User: The target is Tfb5 from Aspergillus fumigatus, a subunit of the general transcription and DNA repair factor IIH.

Target sequence: MPRAIKGVLIECDPSVKAIILKYDEESHDYIVEDLDDDRHLVIKESQLQNLKERLGRELDEKVMQPEESESE

Starting 82-residue minibinder: SYRMLARLTFRRGEPGELSLPYEAEESFSDEDAEEIEELALEAYREELGVEPESIAVFARAEGQVAALLRVGDWYTLIIFQN

Here is the predicted structure of the unmutated complex.
Amino acid sequence: MPRAIKGVLIECDPSVKAIILKYDEESHDYIVEDLDDDRHLVIKESQLQNLKERLGRELDEKVMQPEESESE
Amino acid sequence: SYRMLARLTFRRGEPGELSLPYEAEESFSDEDAEEIEELALEAYREELGVEPESIAVFARAEGQVAALLRVGDWYTLIIFQN
Repeated sequence: MPRAIKGVLIECDPSVKAIILKYDEESHDYIVEDLDDDRHLVIKESQLQNLKERLGRELDEKVMQPEESESE
Repeated sequence: SYRMLARLTFRRGEPGELSLPYEAEESFSDEDAEEIEELALEAYREELGVEPESIAVFARAEGQVAALLRVGDWYTLIIFQN
């Protein structure tokens, strides 16, 4: 008999959803329901802040890569 | 104290029927979550006659909490208002 899990429904770009799915593969810590589309997920309420911080860090790293070297 | 406002059923992969805004600042108590679970199960069993495989509850808007229940490829979304 299932117990309800408190979550947060998010809508995000498909690329962001793919990143979250990658994170969740490690330990299944974040996702309550994947609606199997490319834009929606229900995230565990208790993990939302951790997820935001992890995403923010990864996205900051990607933005910094094109600028680092001017390797022309 | 919660009343059902809406119920809809949709298949996995068809998100066009799910147009809920993200309400990050909204919260509800664990006691409210338990009440929503009980109400959602009652309505779900009356309508579908089966036990759901999962239940998630989340805020939709001020005073509104959603329950998302799944069996197989089918979701049932129920919106409650206090």

Where does the binder sit?

Expert: Its second strand pairs with the target's backbone at Ile5 and Gly7. The site also includes the target's N-terminus, hydrophobic Leu9, and a stretch from Val32 to Asp37 that mixes nonpolar and acidic residues. All structures and outcomes here are computed predictions about the interface, not measurements.

User: Is the binder variant R7M+P15F+A33L worth pursuing?

Expert: Yes, it is predicted to bind better and becomes the running best. In a binder loop, Pro15 only grazes target Asp37, whereas Phe15 rests against target Leu9, Leu35 and His40. Binder Leu33, in the first helix, loosens alanine's contact with target Lys6, and strand position 7 makes no lasting contact either way. The ring plausibly helps by covering nonpolar surface, but its contribution is not isolated.

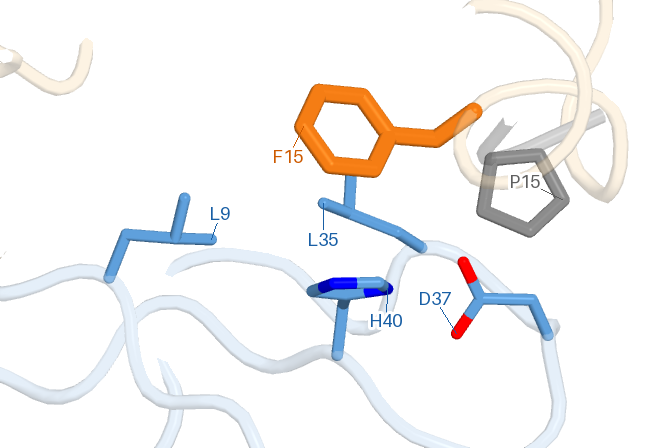
P15F beside target Leu9, Leu35, Asp37 and His40, with the old side chain gray, the new one orange and target residues blue. Only one of the repeated predictions is pictured each time, with dashes for its possible hydrogen bonds; the discussion ignores those that don't recur across predictions.

User: Is E42A predicted to improve on the running best?

Expert: No, it is roughly equal and is not kept. Neither glutamate nor alanine at this binder helix position steadily touches the target. Binder Asp30 loses its salt bridge to target Lys6 without evident cost.

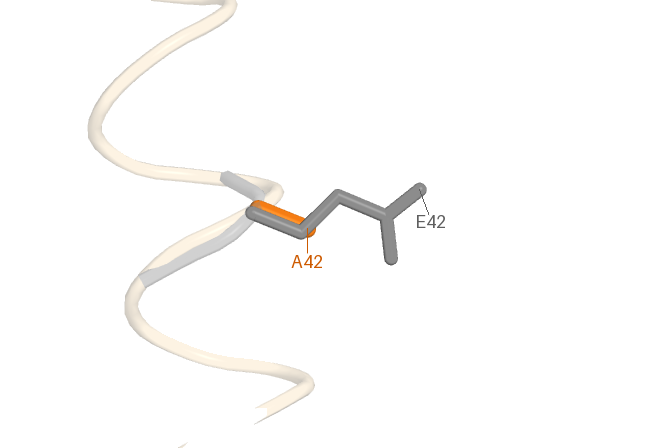
E42A, with no target residue near enough to draw.

User: Categorise F15T: affinity-enhancing, affinity-reducing or affinity-neutral.

Expert: Affinity-neutral in the prediction, so the binder keeps Phe15. Threonine retains target Leu35, gives up Leu9 and His40, and hydrogen-bonds to target Asp37. Polar contact may compensate for lost packing, so a ring is not essential here.

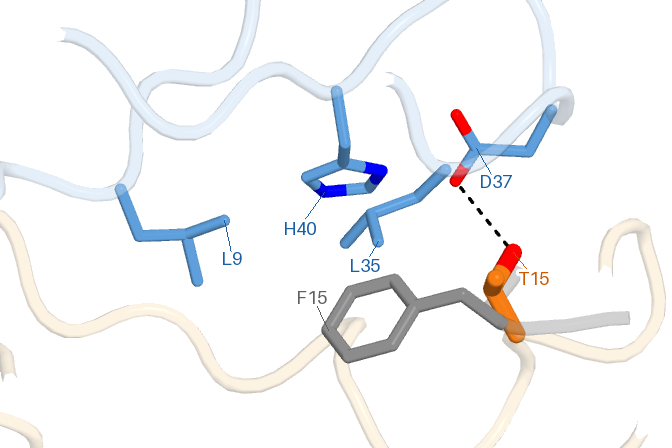
F15T with target Leu9, Leu35, Asp37 and His40.

User: Is L8Y likely to strengthen binding?

Expert: Yes, stronger binding is predicted, and L8Y joins the running best. Neither leucine nor tyrosine at this position in the binder's first strand holds a target contact, so the contacts do not explain the gain.

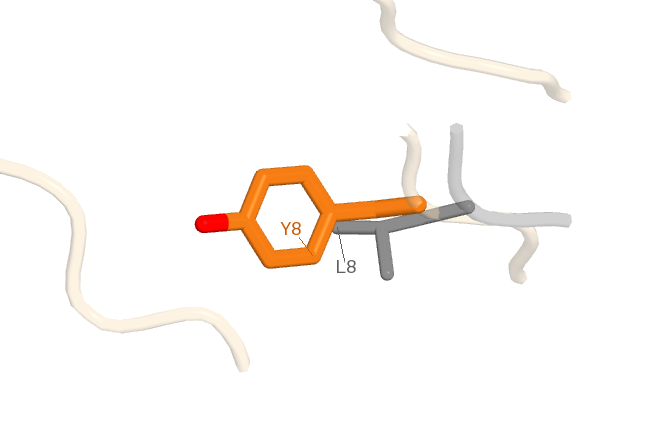
L8Y, with no target residue within drawing range.

User: Is R12Y+Y75H worth pursuing?

Expert: Not for binding, which is predicted to be about unchanged, so neither mutation stays. In the binder loop, Tyr12 still touches target Asp36 but lacks arginine's hydrogen bond to the target's Asp34 backbone. On the binder's fourth strand, His75 also loses a bond to that backbone, while preserving the hydrogen bond to target Glu33 and contact with Leu35. What survives may be enough.

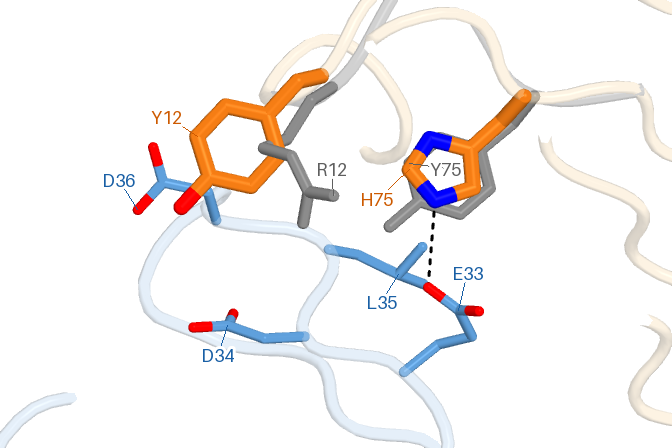
Y75H and R12Y with target Glu33, Asp34, Leu35 and Asp36.

User: Does F15Y improve on the running best?

Expert: No, it is modelled as roughly equal, and binder Phe15 stays. Tyrosine covers the same target residues, Leu9, Leu35 and His40, which suggests its hydroxyl adds little.

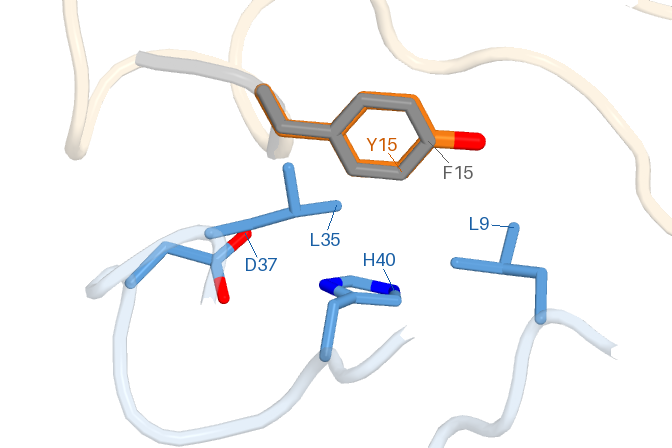
F15Y beside target Leu9, Leu35, Asp37 and His40.

User: How would you categorise S29Q+A56I for affinity?

Expert: Affinity-enhancing by prediction, and both mutations carry forward. On the binder's pairing strand, Ala56 only brushes target Ile5, Val32 and Val42, while Ile56 settles against target Val32 and Glu33. Binder loop position 29 loses its faint contact with target Lys6, and binder Arg12 gains a salt bridge to target Asp36. Fuller packing by isoleucine is a plausible cause, though the mutations come together.

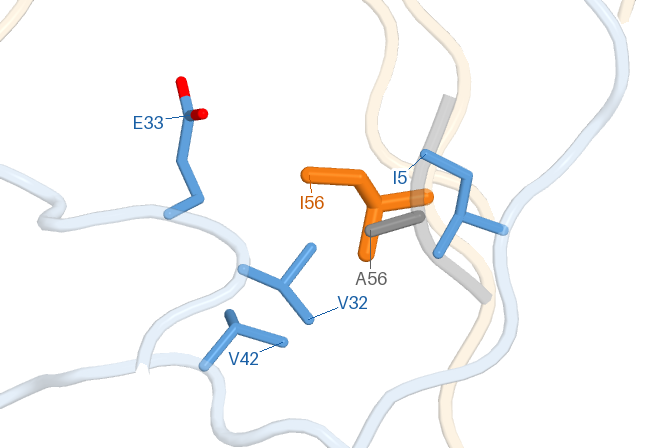
A56I with target Ile5, Val32, Glu33 and Val42.

User: Is R12Y+F15Q+E53Y likely to strengthen binding?

Expert: No, it is predicted to weaken it greatly and is dropped. Binder Tyr12 cannot keep the salt bridge to target Asp36. Binder Gln15 trades packing against target Leu9 and His40 for hydrogen bonds to Leu35 and Asp37, while binder Gly13 and Gly16 lose their backbone bonds to those same residues. Binder strand position 53 skims target Pro2 either way. The loop's altered grip may be responsible.

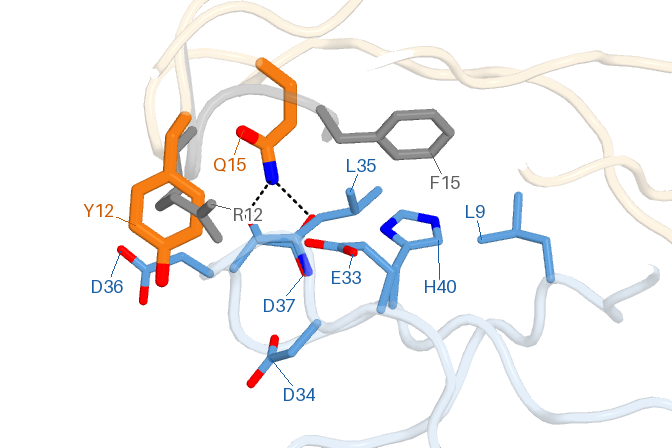
F15Q and R12Y with target Leu9, Glu33 through Asp37, and His40.

User: Is I55Y worth pursuing for binding?

Expert: No, predicted binding is far worse, so isoleucine stays. On the binder's pairing strand, Ile55 nestles against target Pro2 and Ala4. Tyrosine keeps target Ala4 and the backbone bond to Ile5 but loses Pro2, and binder Leu33 and Glu37 lose hold of target Ala4. The ring is probably too bulky for this space.

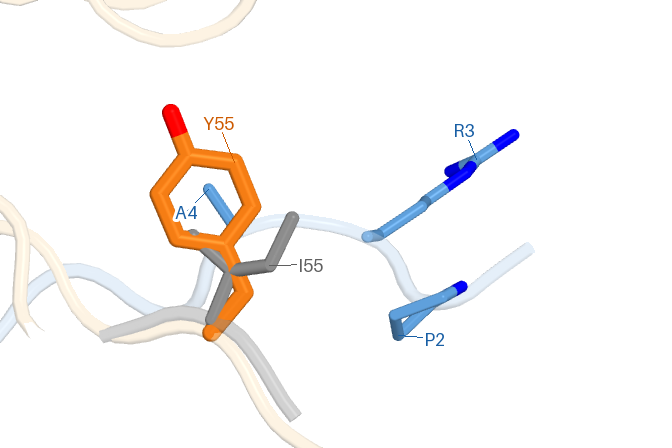
I55Y with target Pro2, Arg3 and Ala4.

User: Is F15K+I56N+R60K predicted to be an improvement?

Expert: No, it is a large step backward and is discarded. The binder cannot be placed reliably, so its new contacts are unknown. Binder Phe15 and Ile56 cover nonpolar target surface in the running best, while Arg60, on the second strand, has no stable contact. Making both packing residues polar may be the problem.

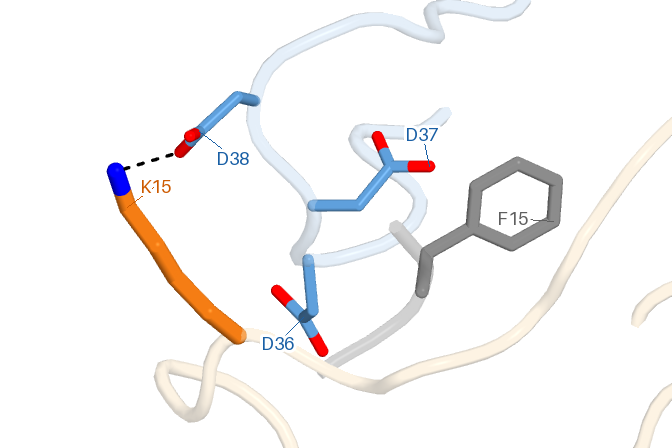
F15K, with the old binder laid onto the new pose, near target Asp36, Asp37 and Asp38.

User: Categorise the effect of R12K+R45I+S54W on affinity.

Expert: Strongly affinity-reducing, as computed, so the running best stands. Binder Lys12 keeps the positive charge yet loses the salt bridge to target Asp36. Binder helix position 45 loses a glancing contact with target Met1, and strand position 54 goes from grazing target Pro2 to leaning on target Glu33. The lost bridge or tryptophan's bulk could matter, but they cannot be separated.

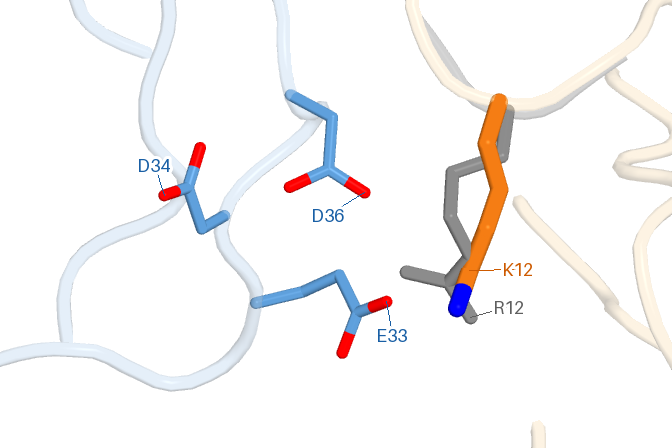
R12K with target Glu33, Asp34 and Asp36.

User: Is I56K+V57Q+L68I likely to strengthen binding?

Expert: No, much weaker binding is expected, and none is kept. No trustworthy placement emerges. In the running best, binder Ile56 meets target Val32 and Glu33, binder Val57 pairs with the backbone of target Ile5 and Gly7, and binder Leu68, on the third strand, just reaches target Leu35. Long polar side chains may unsettle the pairing strand.

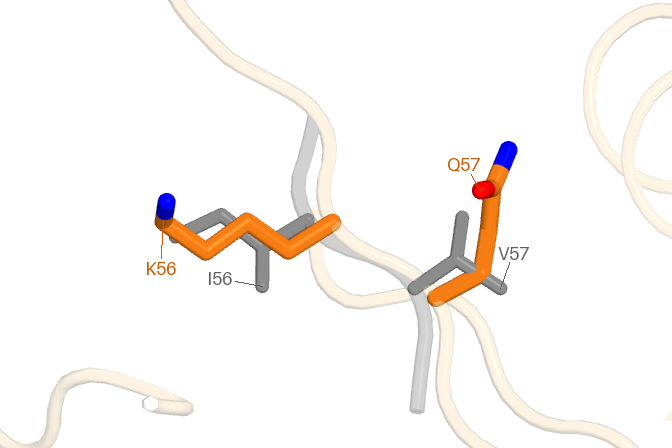
I56K and V57Q, with the old binder laid onto the new pose and no target residue close enough to draw.

User: Does Y22E+I56A improve on the running best?

Expert: No, it is a predicted step backward and is set aside. Binder loop residue Tyr22 lies against target Leu9, whereas glutamate sits near the like-charged target Glu11. Binder Ala56 gives up isoleucine's packing on target Val32 and Glu33. Repulsion and looser packing may both contribute.

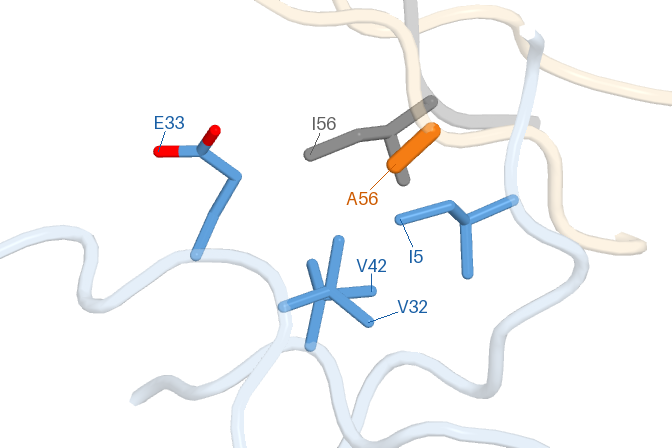
I56A with target Ile5, Val32, Glu33 and Val42.

User: Is F15A+F28I worth pursuing?

Expert: No, it is modelled to bind far worse and is not adopted. Binder Ala15 keeps target His40 but loses Leu9 and Leu35. Binder Ile28, also in a loop, retains the backbone hydrogen bond to target Lys6 without phenylalanine's packing. Removing both rings probably leaves too little surface covered, even though binder Leu18 gains contact with target Leu9 and His40.

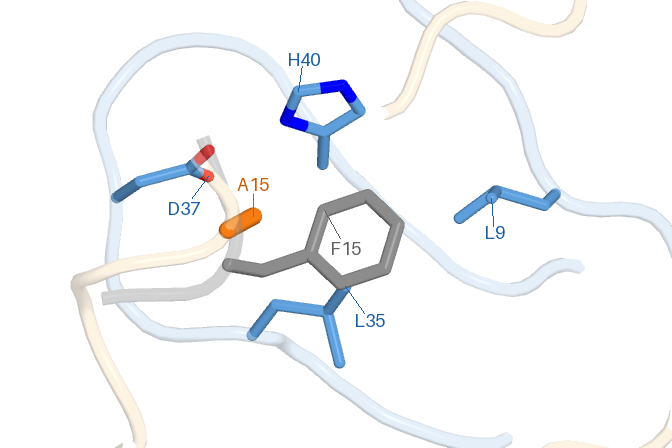
F15A with target Leu9, Leu35, Asp37 and His40.

User: Which affinity category fits L41I?

Expert: Affinity-neutral by prediction, so leucine stays. Either side chain at this binder helix position touches target Met1, and their similar size and chemistry probably make them interchangeable.

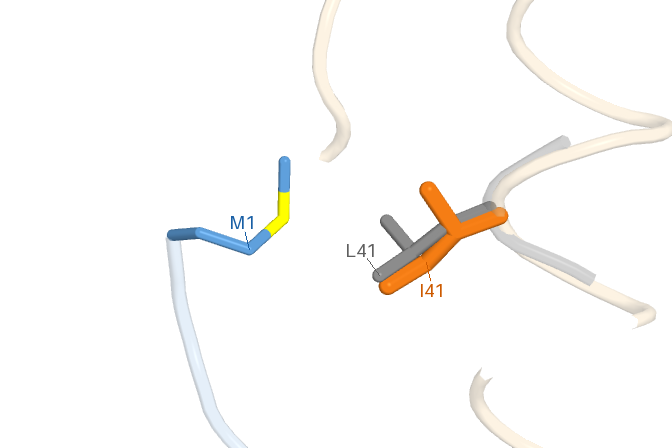
L41I beside target Met1.

User: Which design is best overall?

Expert: The one carrying R7M+L8Y+P15F+S29Q+A33L+A56I, which is predicted to bind far better than the start and has a confidently modelled interface.

Its sequence: SYRMLAMYTFRRGEFGELSLPYEAEESFQDEDLEEIEELALEAYREELGVEPESIIVFARAEGQVAALLRVGDWYTLIIFQN

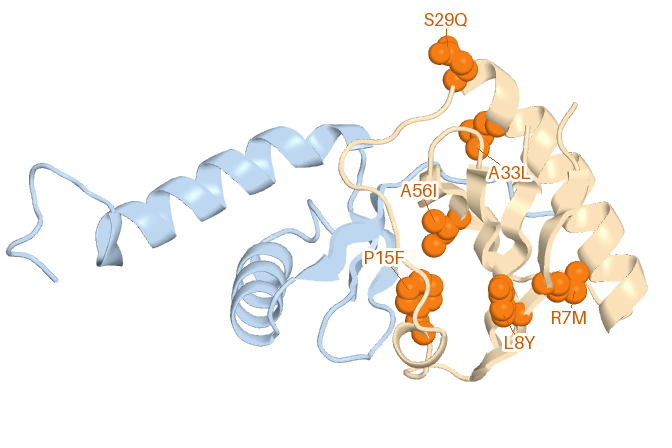
The final complex, with the target pale blue, the binder pale orange and side chains that differ from the start as orange spheres.

User: What does this target want from a binder?

Expert: The predictions favor a strand whose positions 55 and 57 pair with the backbone of target Ile5 and Gly7. Branched nonpolar side chains suit it: binder Ile55 against target Pro2 and Ala4, and binder Ile56 against target Val32 and Glu33.

They also favor a loop that grips target Leu35 through Asp37. Binder position 15 can use phenylalanine or tyrosine to cover target Leu9, Leu35 and His40, or threonine to bond with target Asp37. Binder Arg12 and Arg70 pair with target Asp36 and Glu33 respectively, and tyrosine or histidine at binder position 75 hydrogen-bonds to that glutamate. The binder's Tyr22 and Phe28 rings cover target Leu9 and Lys6, and its Tyr8 is favored for reasons the contacts leave open.

The predictions disfavor tyrosine at binder position 55. Less certainly, because the evidence comes from combined mutations, they argue against polar side chains at 56 and 57, shrinking 56, placing an acid near target Glu11, and removing the rings at binder positions 15 and 28 together.